# Antibody mutations against an RsaL-like helix-turn-helix protein

The target was an RsaL-like HTH domain-containing protein from Aquitalea, possibly just one domain of it.

Target sequence: MNNLQRRRELFRAGDYGLLRQLLGMSQAQFWSAIGVSQAAGSRYEASGFAPETITHALRLTHVENIDFRTVSADNIRTTA

Starting antibody Fv, with heavy and light chains each numbered sequentially: VH: EVQLVESGGGLIQPGGSLRLSCVVSGFTVSKSAVSWIRQAPGKGLEWVSVILRDGNIYYADSVKGRFTISRDSSQNTLYLQMNSLRAEDTAVYYCARLGRGLDAWGQGTLVTVSS VL: DIQMTQSPSPLSASVGDRVTITCQASQDVDILLNWYQQKPGKAPKLLIHDASYLHAGVPSRFSGSGSGTDFTFTISSLQPEDIATYYCQQSYDAELTFGGGTKVEIK

All structures and binding effects here were computed rather than measured, and may be mistaken.

## The light chain near target S37 to Y44

The first mutant was light S91D, in CDR-L3, where the serine only grazed target R43. Against the starting design, which served as the initial reference, it was computed to be strongly unfavorable. No reliable binding pose emerged. An acid near an arginine might promise a salt bridge, but a carboxylate that cannot reach its partner is costly to shield from water, which may have been the problem here.

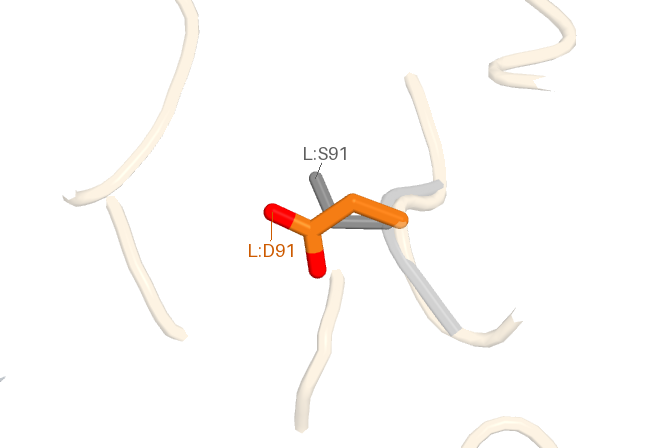
Light S91D laid onto the reference pose, with the old side chain gray and the new one orange; target residues, blue in the close-ups, were too distant to draw here. The close-ups each come from a single predicted structure, whose polar contacts are dashed; the description keeps to bonds found in a majority of the models.

Light D30E lengthened a CDR-L1 acid that hydrogen-bonded to target S37. The mutation was computed to be favorable, and the mutant became the reference. E30 kept the bond to S37, while light D50 lost its hydrogen bond to target Y44. The contacts did not explain the gain, though the longer side chain may have reached the target loop more comfortably.

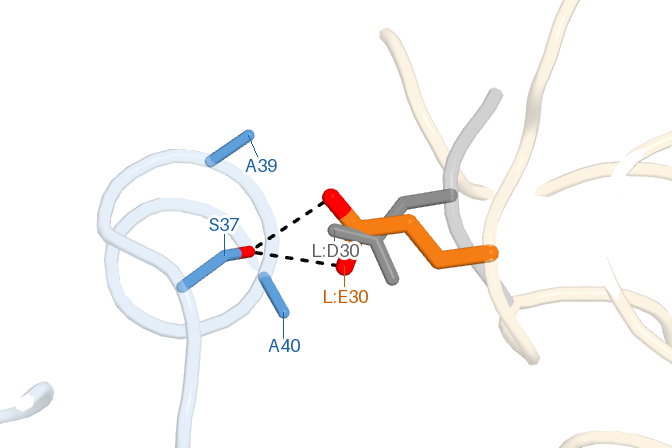
Light D30E with target S37, A39 and A40.

Next door, light I31T replaced an isoleucine that brushed target Y44. This was computed to be unfavorable and was dropped. The pose shifted, leaving T31 in faint contact with target P51. Heavy L98 gained packing on target F49, and salt bridges formed from heavy R100 to target E52 and from light E30 to target R43. However, heavy R53 lost its salt bridge to target D15, along with its backbone hydrogen bond and packing with target A46. The new contacts apparently did not repay those losses.

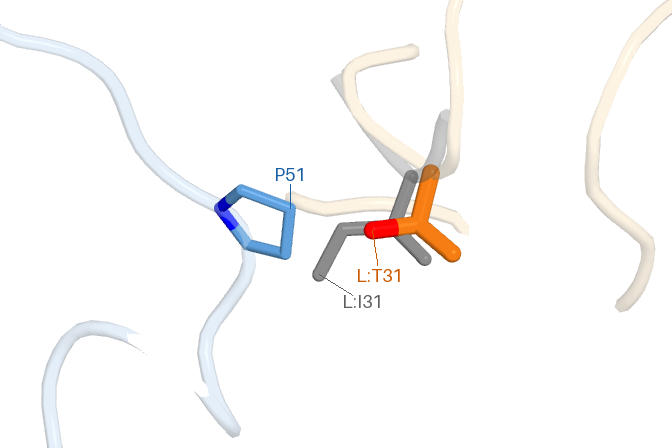
Light I31T with target P51, the old binder laid onto the new pose.

## Around target A39 to F49

Heavy L52N altered a CDR-H2 leucine that rested against target A46. The outcome was computed to be favorable, so N52 joined light E30 in the reference. The asparagine still packed on A46, and heavy A33 now packed on target S47. A more compact, polar side chain may have let the heavy chain settle closer to the end of this target helix.

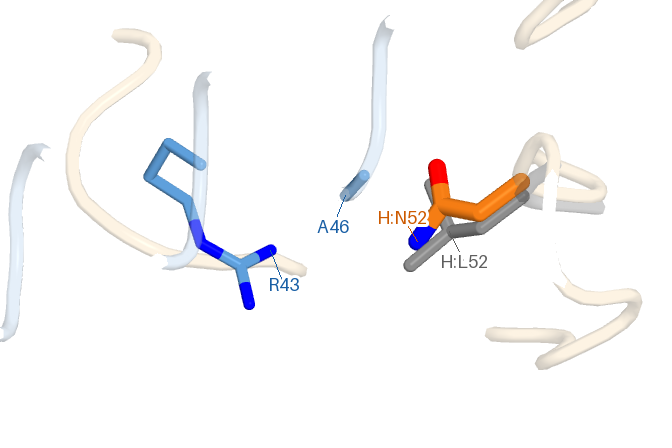
Heavy L52N with target R43 and A46.

Light S91D was then tried on the updated reference, where the serine still lay just within reach of target R43. It was computed to be highly unfavorable, again without a dependable pose. The same result on a different background suggested a local intolerance of aspartate.

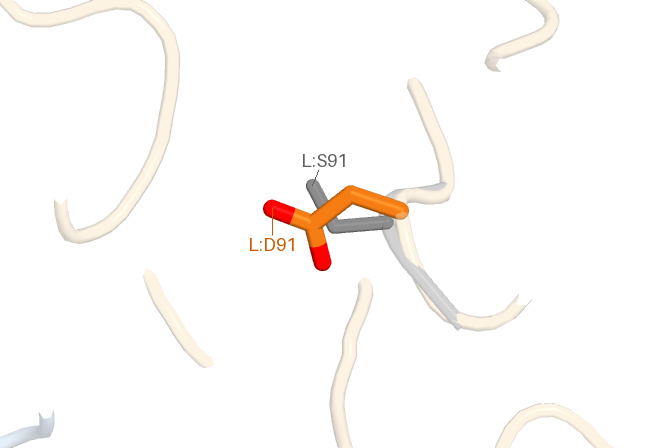
Light S91D laid onto the reference pose, with no target residue near enough to draw.

Light L32Y put an aromatic ring in CDR-L1, where leucine packed against target A40 and R43. The mutant was computed to be very unfavorable, and no trustworthy pose was found. Leucine probably fitted closely against this helix, leaving too little room for a longer, rigid tyrosine.

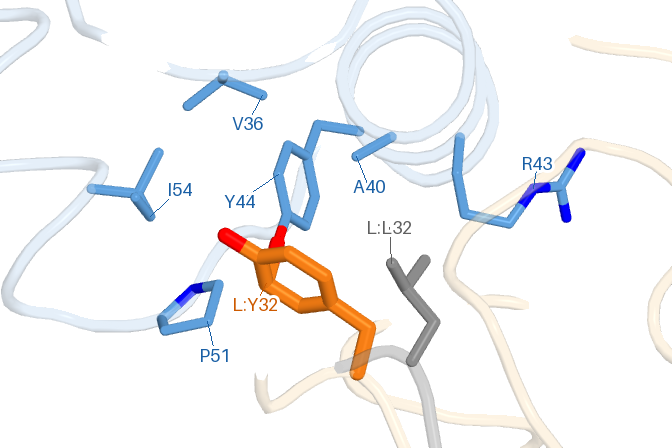
Light L32Y with target V36, A40, R43, Y44, P51 and I54.

Light Y92F removed the hydroxyl from a CDR-L3 tyrosine lying against target A39. Its effect was computed to be about neutral, and the reference kept Y92. Phenylalanine made the same contact, suggesting that the ring did the work against the alanine's methyl group.

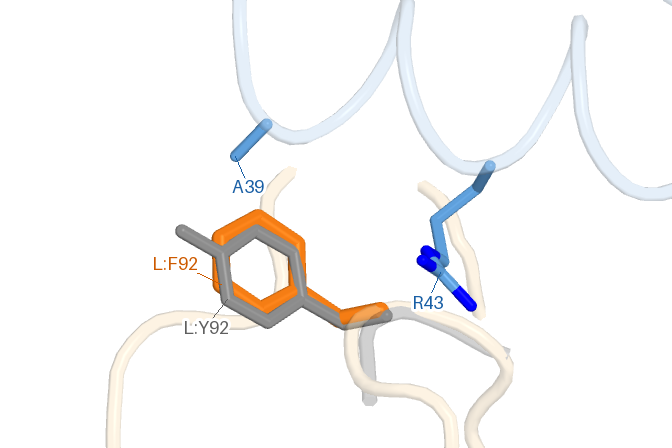
Light Y92F with target A39 and R43.

In CDR-H3, heavy G99V added a branched side chain to a glycine that skimmed target S47 and F49. This change was computed to be strongly unfavorable, and the complex could not be modelled with confidence. Valine may have crowded the target, or prevented a backbone shape that glycine adopts easily.

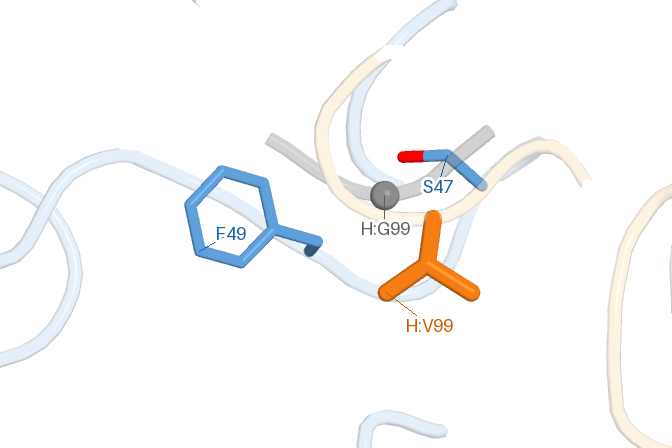
Heavy G99V with target S47 and F49.

## Target A13 and D15, and the light-chain side

Heavy R53L replaced a CDR-H2 arginine that formed a salt bridge with target D15 and hydrogen-bonded to the backbone of target A13. Its own backbone also bonded to that of target A46. The substitution was computed to be severely unfavorable, with no credible pose. Leucine could in principle keep the backbone bond, so the likely loss was arginine's charged, hydrogen-bonding tip.

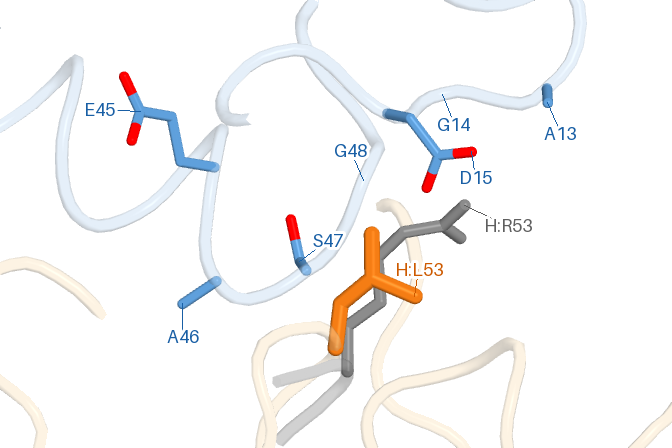
Heavy R53L with target A13, G14, D15 and E45 through G48.

Light S91T added a methyl group to the serine at the fringe of target R43. The mutant was computed to be essentially neutral and was not kept. Threonine touched R43 just as lightly. The position evidently accepted a little extra bulk, making charge the likelier trouble with aspartate.

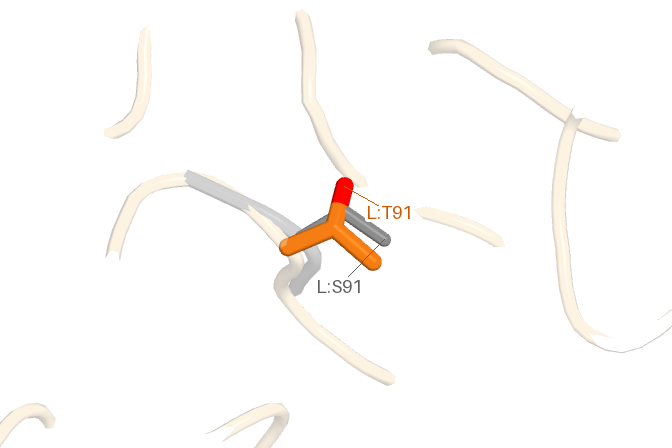
Light S91T, with no target residue near enough to draw.

Light Y92W enlarged the ring that packed on target A39. The larger ring was computed to be strongly unfavorable. W92 still reached A39, but heavy A33 lost its packing on target S47, and heavy R53 lost its hydrogen bond to the backbone of target A13. Tryptophan may have nudged the target enough to loosen the heavy-chain side.

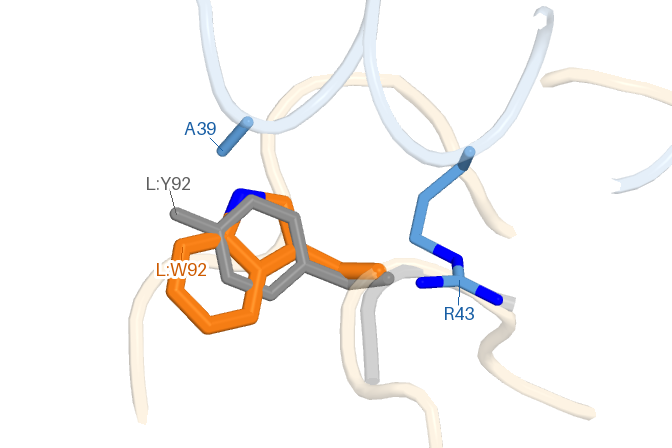
Light Y92W with target A39 and R43.

## Target A46 to T53 and the flanking contacts

Light Y53G removed a CDR-L2 side chain that packed on target P51 and hydrogen-bonded to target T53. Removing it was computed to be highly unfavorable. Glycine made no persistent target contact, and heavy A33 came away from target S47. Aromatic rings pack well against proline, so the loss probably reflected that missing surface and the hydrogen bond, perhaps with added loop flexibility.

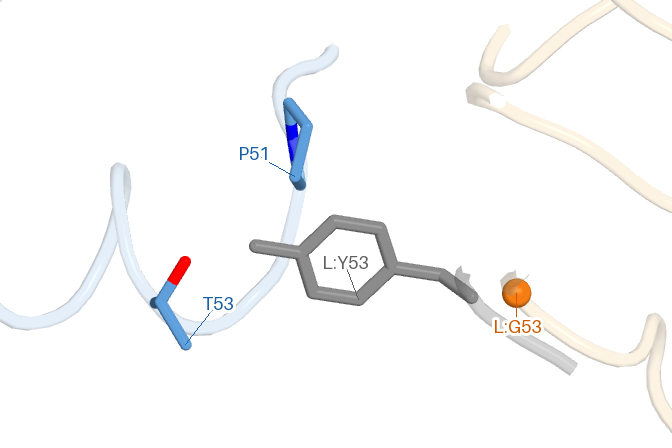
Light Y53G with target P51 and T53.

Heavy R53S placed a small polar residue where arginine engaged target D15 and the backbones of target A13 and A46. It was computed to be very unfavorable and gave no reliable pose. Since neither leucine nor serine could stand in, the position seemed to need arginine's reach and positive charge.

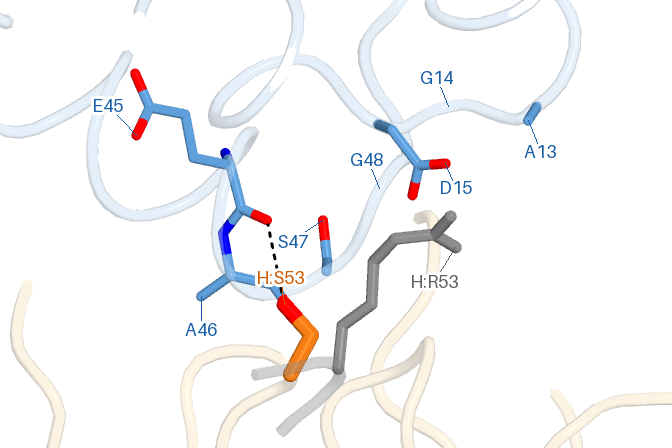
Heavy R53S with target A13, G14, D15 and E45 through G48.

Light Y92A cut the tyrosine resting on target A39 down to a methyl group. The truncation was computed to be unfavorable, though less so than tryptophan. A92 lost the A39 contact and only brushed target R43. Together, the mutants here suggested a size preference: alanine was too short, tryptophan too large, and a six-membered ring fitted.

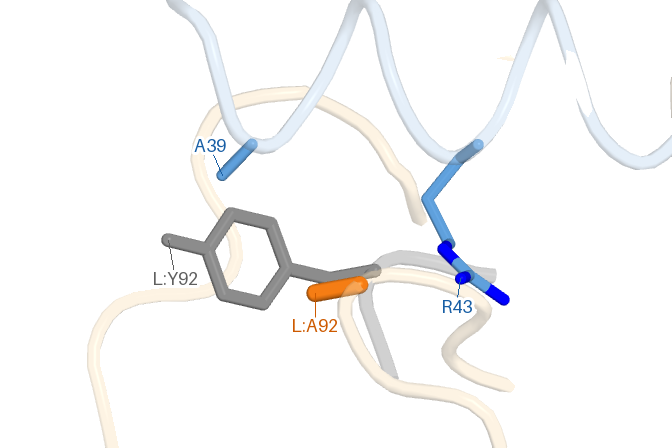
Light Y92A with target A39 and R43.

Heavy R100Y exchanged a CDR-H3 arginine that, in the reference, packed on target F49 and A50 and hydrogen-bonded to the A50 backbone. The exchange was computed to be favorable and was carried forward. Y100 kept the packing, although the hydrogen bond disappeared, as did the contact between heavy A33 and target S47. The contacts alone did not account for the gain, but an aromatic ring may suit this nonpolar patch better than a flexible, charged side chain.

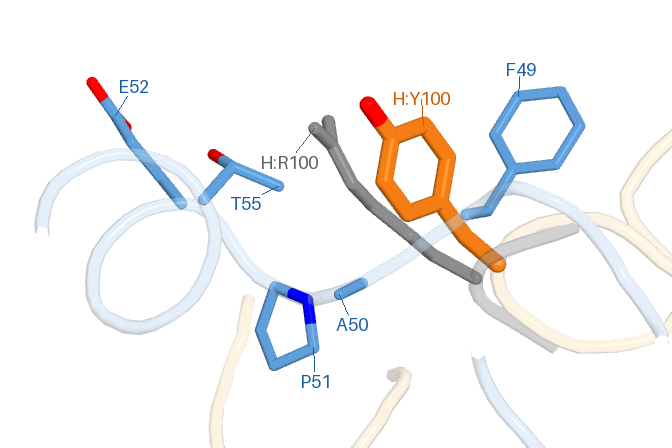
Heavy R100Y with target F49, A50, P51, E52 and T55.

## The interface as a whole

The best design combined light D30E with heavy L52N+R100Y. It was computed to be far more favorable than the start, with moderate confidence in its interface. In its model, light D50 once more hydrogen-bonded to target Y44.

Final sequence: VH: EVQLVESGGGLIQPGGSLRLSCVVSGFTVSKSAVSWIRQAPGKGLEWVSVINRDGNIYYADSVKGRFTISRDSSQNTLYLQMNSLRAEDTAVYYCARLGYGLDAWGQGTLVTVSS VL: DIQMTQSPSPLSASVGDRVTITCQASQDVEILLNWYQQKPGKAPKLLIHDASYLHAGVPSRFSGSGSGTDFTFTISSLQPEDIATYYCQQSYDAELTFGGGTKVEIK

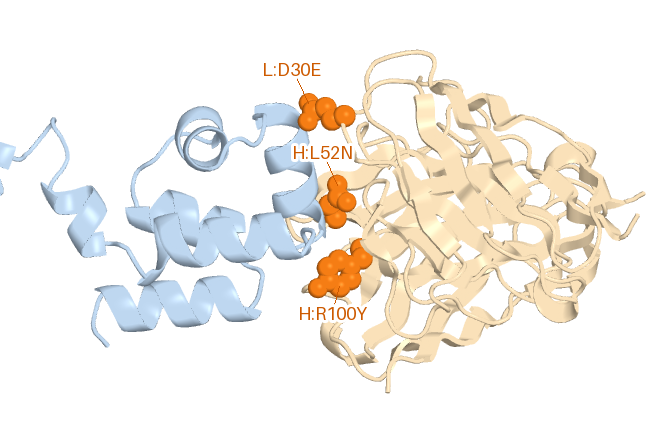
The final complex, with the target pale blue, the binder pale orange and the side chains that differ from the start as orange spheres.

On the heavy chain, the predictions favored arginine at 53 to reach target D15 and the A13 backbone, asparagine at 52 against target A46, glycine at 99, and tyrosine at 100 on target F49 and A50.

On the light chain, they favored glutamate at 30 for target S37, leucine at 32 against target A40 and R43, and tyrosine or phenylalanine at 92 on target A39. Tyrosine at 53 covered target P51 and T53, with light H49 and D50 also packing on the proline. Isoleucine was preferred to threonine at light 31, and light 91 accepted a small, uncharged side chain.

The predictions argued against an acid at light 91, extra bulk at light 32, light 92 or heavy 99, and shortening heavy R53, light Y53 or light Y92. They also discouraged shifts in pose that traded the contacts of heavy R53 for new ones elsewhere.